Side-chain replacements in an antibody Fv against an Eisenbergiella DNA helicase

The target, a DNA helicase from Eisenbergiella or possibly one domain of it: MIREIKQIVENYINNRNMASLVIGTYDGKYIVTDKQKMKIPMSCVAGNLLSSLKIGDRVYLFQNDGGADFYLLEIIGLPAVLEERKP

The starting Fv: VH: EVQLVQSGAEVKKPGESLNISCKASGYISDNLYIAWVRQLPGKGLEWMGIINVEESQSRYSPSFQGQVTISADKSISTAYLQWRSLKASDSAVYYCARFDFAYYYFDLWGRGTLVTVSS VL: QSVLTQPPSVSGAPGQRVTISCAGSSSLVGKILIFYWYQQLPGTAPKLLIYGDDERPSGVPDRFSGSKSGTSASLAITGLQAEDEADYYCQSYLGEPKLTIVFGTGTKVTVL

Predicted structure:
């Protein structure tokens, strides 16, 4: 019984599109994911950095639960806003 | 079968403008990404820039930013490399190559366009 | 100051093994790197030889093999043949604002 319950739970977890970190590359129209080579439409991606994307940029996306929505977390190698705050 | 067909060899003088082309011949979907690569005589390969032909979005290597213009005409699946004013140091073979953003490689190359700039 | 440095030339007799290094500059330390290799026969355009560090496209003989260690890569050619006399380039994709696509300095392989 415990073994069968663990299997059911594992199957449920594996079939759930849990939130995750996704890495990919902006090709000028889509973000192409590294792992599954999926083409994510930009209509599914939100974030303040969208207007900063250039073709060839590598990015981190946050994929929400359910797997349909993404948030652009970082453009890799692009410096953050310059921090001139003195202690 | 898809081929990249480049325009013919060019002989120019310093200060002249030039536009060379790279046409993707055959069936092409909306996923055509063309890079330009320079090879100076007896030297290696240098990436110059890339364009998404459908969207006309381009990006340049920092070494070539402001030196050339990369453009495209999606209606004929063609990318262009343009100079406003050629220098003798621009004498080279210029390759176009298709880039794959899923696998990060150049899977199809044109034969190259020889550009000779001499007085 | 090349970002990917290769030896200018290597040579070997037919049947021998040669290796070509591709050394990343110190500026690449801490970056995740994937390497690609191209063969350029004399007077021709480059052709993809190795992708994803060690994968061969269809049609590339298994005597060509790639490997990676840290910021460096290596191409090995076993059973060297006269037709292998060519220039070989490594390449990496970084996708960063200052450095997006970089080719190595190139290596001429001579078959003795």
């Amino acid at each position: 019984m415990i073994r069968e319950i663990k299997q059911i739970v594992e199957n449920y977890i594996n079939n759930r599109n849990m939130a995750s970190l996704v890495i990919g590359t902006y090709d000028g129209k889509y973000i192409v994911t590294d792992k599954q080579k999926m083409k994510i439409p930009m209509s599914c991606v939100a974030g303040n950095l969208l207007s900063s994307l250039k073709i060839g940029d590598r990015v981190y996306l946050f994929q929400n639960d359910g797997g349909a929505d993404f948030y652009l977390l970082e453009i890799i190698g692009l410096p953050a806003v310059l921090e001139e705050r003195k202690p | 079968e898809v081929q990249l067909v480049q325009s013919g060899a060019e002989v120019k003088k310093p200060g002249e403008s030039l536009n060379i082309s790279c046409k993707a011949s055959g069936y092409i979907s909306d996923n055509l990404y063309i890079a330009w690569v320079r090879q100076l005589p007896g030297k290696g390969l240098e990436w110059m820039g890339i364009i998404n032909v459908e969207e006309s979005q381009s990006r340049y290597s920092p070494s070539f930013q402001g030196q050339v213009t990369i453009s495209a005409d999606k209606s004929i699946s063609t990318a262009y490399l343009q100079w406003r004013s050629l220098k003798a140091s621009d004498s080279a073979v210029y390759y176009c190559a298709r880039f794959d953003f899923a696998y990060y490689y150049f899977d199809l190359w044109g034969r190259g366009t020889l550009v000779t700039v001499s007085s | 100051q090349s970002v990917l440095t290769q030896p200018p030339s290597v040579s070997g007799a037919p049947g021998q093994r040669v290796t070509i290094s591709c050394a990343g500059s110190s500026s690449l330390v801490g970056k995740i790197l994937i390497f690609y290799w191209y063969q350029q026969l004399p007077g021709t355009a480059p052709k993809l030889l190795i992708y994803g560090d060690d994968e061969r496209p269809s049609g590339v003989p298994d005597r060509f093999s790639g490997s990676k260690s840290g910021t460096s890569a290596s191409l090995a050619i076993t059973g060297l043949q006269a037709e292998d006399e060519a220039d070989y380039y490594c390449q990496s994709y970084l996708g960063e604002p200052k450095l997006t696509i970089v080719f190595g300095t190139g290596t001429k392989v001579t078959v003795l």

Numbering is sequential along each chain. Antibody residues carry the label VH or VL, and unlabelled residues are the target's. The site includes Thr25, Tyr26, Val32, Lys37, Lys39 and Gly56 to Arg58 on strands, and Asp27 to Tyr30, Asp34, Leu53 to Ile55, Ile76 and Gly77 in loops.

All structures and binding effects here are computed, and none is measured. Each variant is built on and compared with the parent, the best design so far.

Variant 1 changes VH asparagine 31 to lysine, VH tyrosine 104 to methionine and VL tyrosine 93 to threonine. These hydrogen-bond, respectively, to Lys39, to Thr25, Asp34 and Arg58, and to the Gly56 backbone. The set is predicted to be strongly deleterious. No reliable complex emerges, so causes are uncertain, but losing two rings and placing lysine near Lys39 could both hurt.

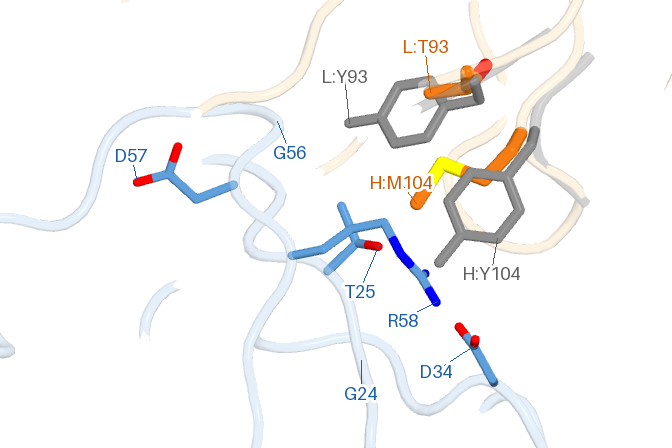
VH Tyr104 to methionine and VL Tyr93 to threonine, overlaid on the parent's pose near Thr25, Asp34 and Arg58, with old side chains gray, new ones orange and target residues blue. These views use one predicted model apiece and draw its polar contacts as dashes; the description keeps to bonds found in a majority of the models.

Variant 2 takes VH alanine 102 to valine, VH tyrosine 104 to arginine and VL glutamate 96 to asparagine. The alanine holds Lys37 through a backbone hydrogen bond, the tyrosine reaches Thr25, Asp34 and Arg58, and the glutamate rests on Gly77. The predicted effect is deleterious, and the binding geometry is uncertain. Arginine may be repelled by Arg58.

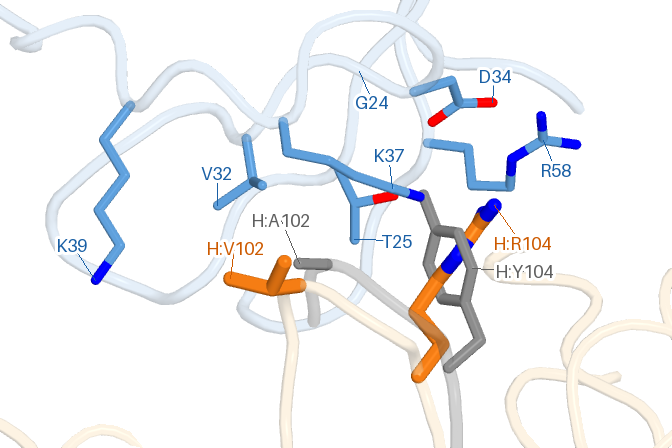
VH Tyr104 to arginine and VH Ala102 to valine, near Thr25, Lys37 and Arg58.

Variant 3 combines VH tyrosine 33 to phenylalanine, VH phenylalanine 101 to tryptophan and VL glycine 95 to alanine. The tyrosine hydrogen-bonds to Asp27, the phenylalanine covers Thr25, Asp27, Ile55 and Gly56, and the glycine pairs with the Arg58 backbone. This too is predicted to be deleterious. No dependable structure results, though tryptophan may be too large for so surrounded a position.

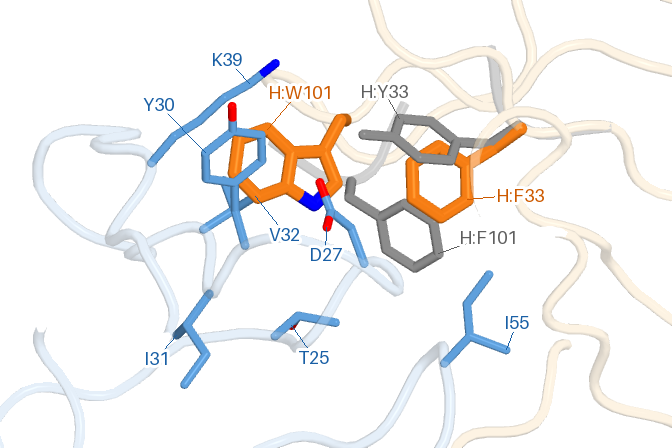
VH Phe101 to tryptophan and VH Tyr33 to phenylalanine, overlaid on the parent's pose near Thr25, Asp27 and Ile55.

Variant 4 changes VH serine 58 to asparagine, VL glycine 95 to phenylalanine and VL lysine 98 to glycine. The serine grazes Ile55, the glycine bonds to the Arg58 backbone, and the lysine has no steady partner. The combination is predicted to be beneficial and becomes the parent. VL Phe95 lies against Thr25 and Arg58, and VL Leu99 gains a backbone hydrogen bond with Gly56, although VH Tyr104 loses its bond to Asp34. A ring suits arginine's flat, charged end, and glycine may let CDR-L3 settle closer, but their contributions cannot be separated.

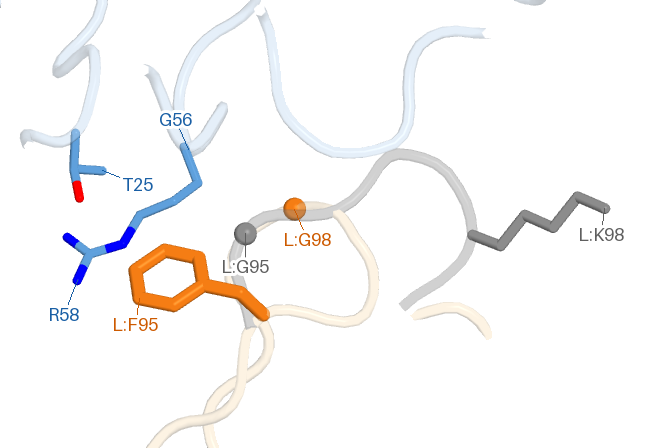
VL Gly95 to phenylalanine and VL Lys98 to glycine, with Thr25, Gly56 and Arg58.

Variant 5 changes VH glutamine 57 to aspartate and reverts VH asparagine 58 to serine and VL phenylalanine 95 to glycine. The glutamine bonds to the Gly28 backbone and touches Ile55, the asparagine grazes Ile55, and the ring meets Thr25 and Arg58. The result is predicted to be deleterious. VH Asp57 keeps only the Ile55 contact, and VL Leu99 releases Gly56 although VL Gly98 remains. That glycine therefore seems insufficient to secure the backbone bond.

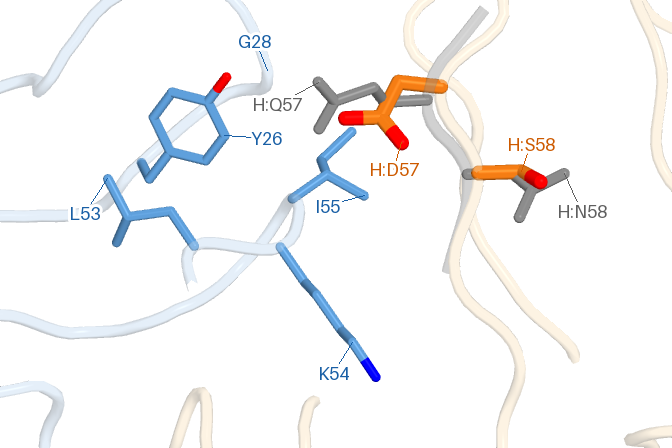
VH Gln57 to aspartate and VH Asn58 to serine, with Gly28, Lys54 and Ile55.

Variant 6 takes VH glutamine 57 to methionine, VH asparagine 58 to proline and VH tyrosine 104 to phenylalanine. The glutamine bonds to Gly28, the asparagine skims Ile55, and the tyrosine bonds to Thr25. Together they are predicted to be deleterious. Methionine touches Tyr26, Gly28 and Ile55, and phenylalanine touches Thr25, but neither keeps its predecessor's hydrogen bond. Nonpolar contact apparently fails to compensate, and proline may also strain CDR-H2.

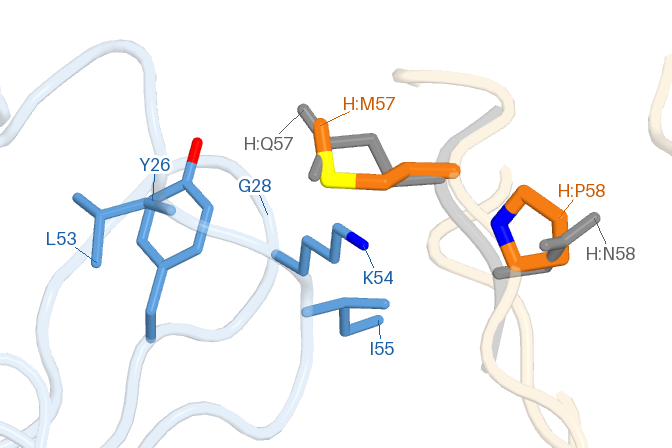
VH Gln57 to methionine and VH Asn58 to proline, with Tyr26, Gly28 and Ile55.

Variant 7 changes VH tyrosine 33 to asparagine, VH asparagine 52 to threonine and VH arginine 59 to phenylalanine. The first two hydrogen-bond to Asp27, while the arginine bonds to the Ile55 backbone and forms a salt bridge with the target's Asp57. The prediction is strongly deleterious, with no trustworthy complex. Phenylalanine can supply neither of arginine's polar interactions, a plausible cause.

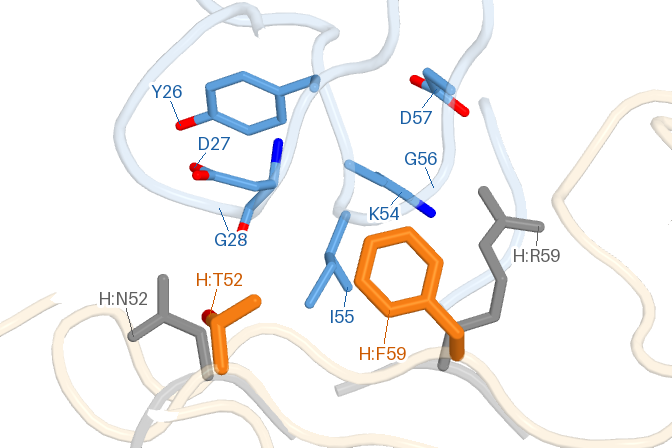
VH Arg59 to phenylalanine and VH Asn52 to threonine, overlaid on the parent's pose near Asp27, Ile55 and the target's Asp57.

Variant 8 combines VH isoleucine 28 to threonine, VH tyrosine 33 to asparagine and VH glutamine 57 to aspartate. The isoleucine has no lasting contact, the tyrosine bonds to Asp27, and the glutamine to Gly28. This set is predicted to be strongly beneficial and is carried forward as the parent. VH Asp57 meets Gly28 and Lys54 and hydrogen-bonds to the Ile55 backbone. VH Asn33 only brushes the target, but VH Asn31 now bonds to Asp27, VH Asp30 gains a backbone bond to Lys29, and VH Ile50 reaches Ile55. Shorter side chains may allow a closer approach. Both VH Asn33 and VH Asp57 also occur in deleterious variants, so context evidently matters.

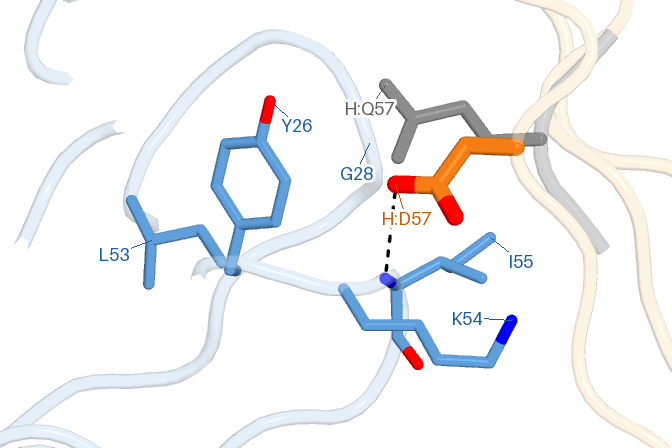
VH Gln57 to aspartate, with Gly28, Lys54 and Ile55.

Variant 9 changes VH serine 29 to aspartate, VH asparagine 58 to lysine and VL isoleucine 34 to alanine. Only the asparagine has a steady contact, a backbone hydrogen bond to Lys54. The predicted effect is neutral, so the parent stays. The lysine only skims Lys54 and Ile55, and the aspartate grazes Lys39, suggesting that these positions are peripheral.

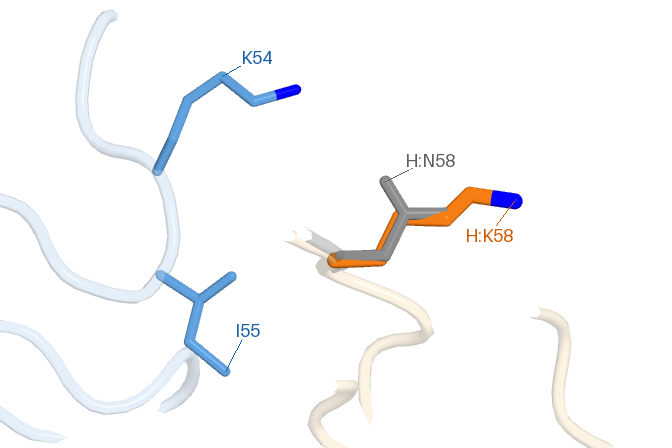
VH Asn58 to lysine, with Lys54 and Ile55.

Variant 10 joins VH asparagine 58 to lysine with VH glutamate 54 to aspartate and VL aspartate 53 to asparagine. The asparagine bonds to Lys54, and neither acid engages the target. This is also predicted to be neutral. The Lys54 bond again disappears, so it is probably dispensable.

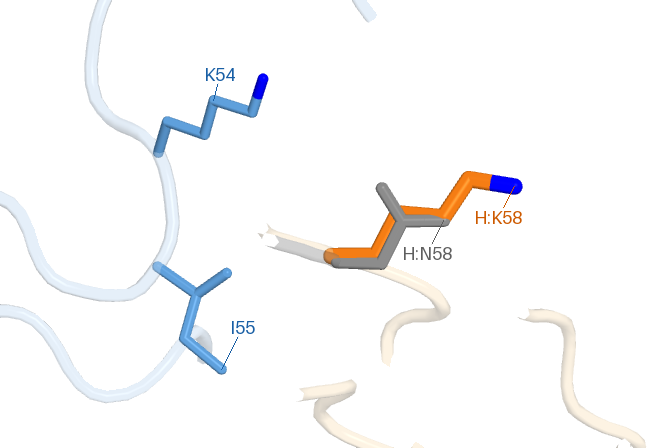
VH Asn58 to lysine, beside Lys54 and Ile55.

Variant 11 takes VH serine 29 to aspartate, VL leucine 33 to glycine and VL leucine 94 to phenylalanine, all at positions without steady target contact. Neutral is again the prediction. The aspartate brushes Lys39 and VH Tyr104 gains contact with Thr25, apparently too little to matter.

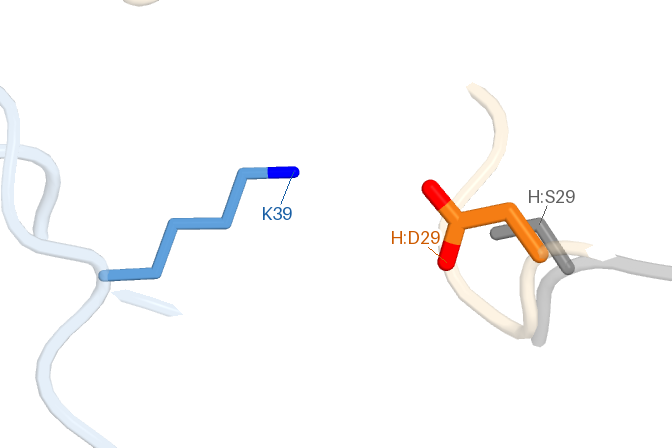
VH Ser29 to aspartate, with Lys39.

Variant 12 changes VH aspartate 57 to asparagine, VH tyrosine 103 to arginine and VL phenylalanine 95 to leucine. The aspartate meets Gly28, Lys54 and Ile55, the tyrosine grazes Lys37, and the phenylalanine spans Thr25 and Arg58. The variant is predicted to be deleterious. Asparagine bonds to the Leu53 and Ile55 backbones but leaves Gly28, arginine finds no partner, and leucine keeps only Arg58. Losing the negative charge near Lys54, or the ring's reach, may outweigh the added bond.

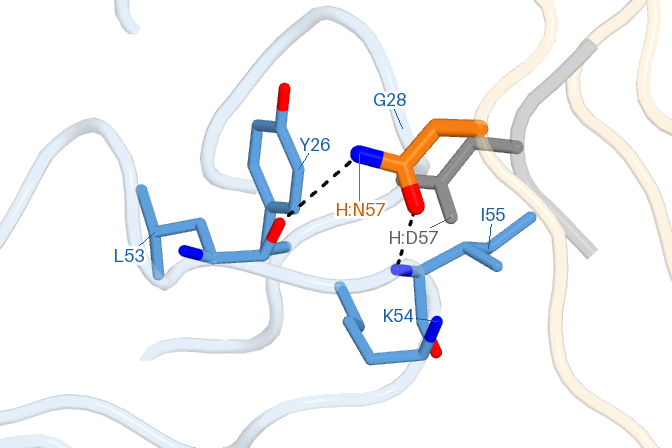
VH Asp57 to asparagine, with Leu53, Lys54 and Ile55.

Variant 13 combines VH isoleucine 50 to glutamate, VH phenylalanine 101 to aspartate and VH tyrosine 104 to histidine. The isoleucine rests on Ile55, the phenylalanine on Thr25, Asp27, Val32 and Ile55, and the tyrosine bonds to Thr25. These replacements are predicted to be strongly deleterious, and the complex is poorly defined. Burying acids against hydrophobic residues and beside Asp27 is probably costly.

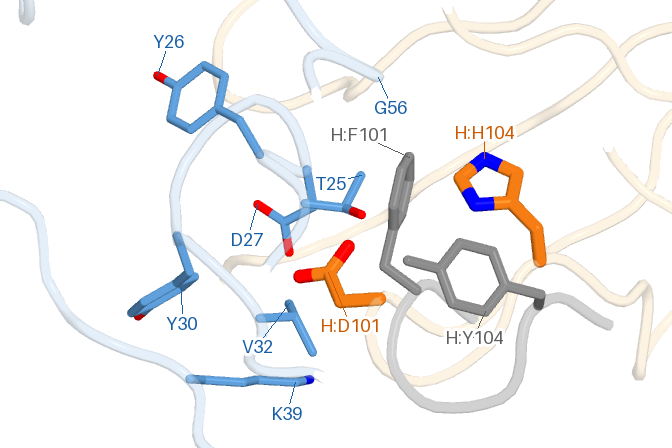
VH Phe101 to aspartate and VH Tyr104 to histidine, overlaid on the parent's pose near Thr25, Asp27 and Val32.

Variant 14 changes VH aspartate 30 to arginine, VH asparagine 52 to lysine and VH aspartate 57 to threonine. The old residues supply, in order, a salt bridge with Lys29 and hydrogen bonds to the Asp27 and Ile55 backbones. A strongly deleterious effect is predicted, without a reliable structure. The added positive charge is likely to be repelled by Lys29 and Lys54.

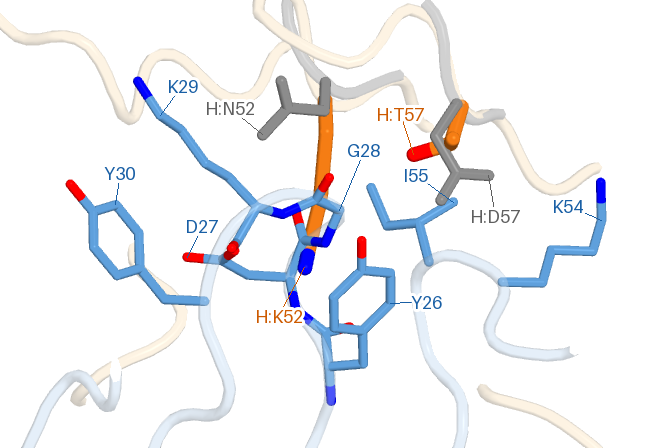
VH Asp57 to threonine and VH Asn52 to lysine, overlaid on the parent's pose near Asp27, Lys29 and Ile55.

Variant 15 takes VH asparagine 33 to leucine, VH aspartate 57 to glycine and VH alanine 102 to isoleucine. The asparagine skims Asp27 and Ile55, the aspartate bonds to Ile55, and the alanine to Lys37. The outcome is predicted to be deleterious. Leucine touches Asp27, but glycine nearly loses contact, and isoleucine meets Lys37 without the backbone bond. The lost hydrogen bonds may explain the decline.

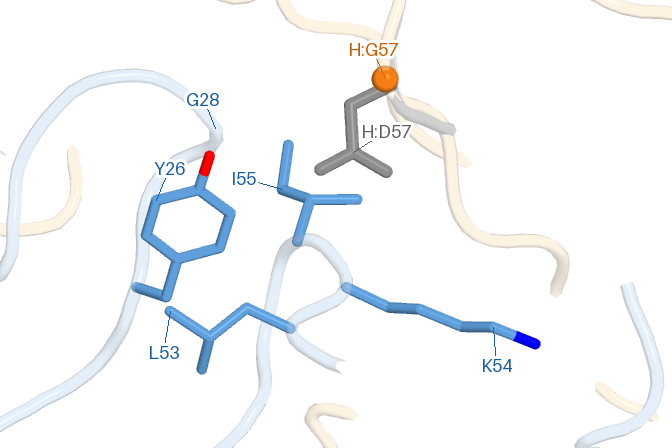
VH Asp57 to glycine, with Gly28, Lys54 and Ile55.

Variant 16 changes VH asparagine 52 to lysine, VH aspartate 57 to phenylalanine and VL phenylalanine 95 to tyrosine. The first two bond to the Asp27 and Ile55 backbones, and the third lies on Thr25 and Arg58. This is predicted to be strongly deleterious, and the arrangement is uncertain. Bulky residues may crowd Gly28, and the tyrosine cannot be judged separately.

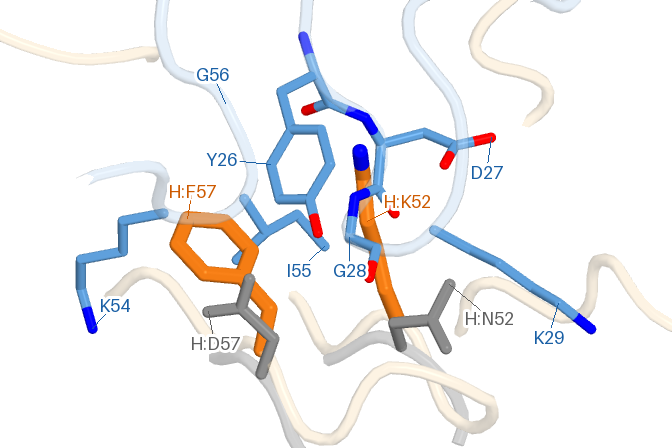
VH Asp57 to phenylalanine and VH Asn52 to lysine, overlaid on the parent's pose near Asp27, Gly28 and Ile55.

The best design overall is variant 8, with a confidently modelled interface and a large predicted gain over the start. It carries VH Thr28, VH Asn33, VH Asp57, VH Asn58, VL Phe95 and VL Gly98.

Its sequence: VH: EVQLVQSGAEVKKPGESLNISCKASGYTSDNLNIAWVRQLPGKGLEWMGIINVEESDNRYSPSFQGQVTISADKSISTAYLQWRSLKASDSAVYYCARFDFAYYYFDLWGRGTLVTVSS VL: QSVLTQPPSVSGAPGQRVTISCAGSSSLVGKILIFYWYQQLPGTAPKLLIYGDDERPSGVPDRFSGSKSGTSASLAITGLQAEDEADYYCQSYLFEPGLTIVFGTGTKVTVL

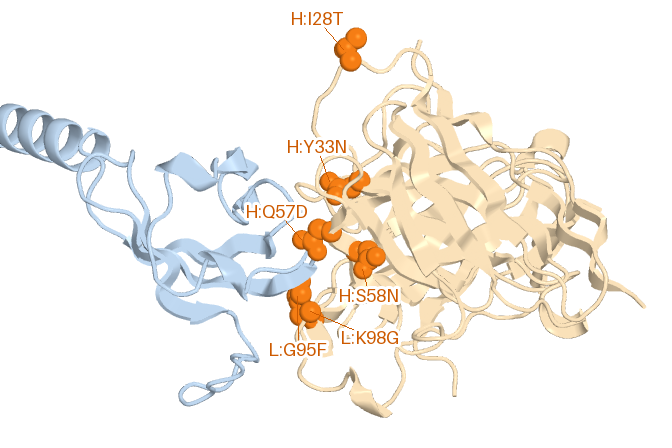
The final complex, with the target pale blue, the binder pale orange and side chains that differ from the start as orange spheres.

Because replacements come in groups, preferences at single positions remain inferences. The predictions favor short polar side chains facing the loops around Gly28 and Lys54: aspartate at VH 30 for Lys29, asparagines at VH 31 and VH 52 for Asp27, and aspartate at VH 57 when accompanied by VH Thr28 and VH Asn33. They favor arginine at VH 59 for the target's Asp57, and hydrophobic VH Ile50 and VH Phe101 over Ile55. Around Thr25 they favor the hydroxyl of VH Tyr104 and the ring of VL Phe95, which also covers Arg58, while small VH Ala102 keeps its backbone bond to Lys37.

The predictions disfavor acids on the hydrophobic patch, positive charges facing the target's lysines, bulk beside Gly28, and trading hydrogen bonds for nonpolar contact. Peripheral positions such as VH 29 and VH 58 appear to tolerate some change, with little to gain.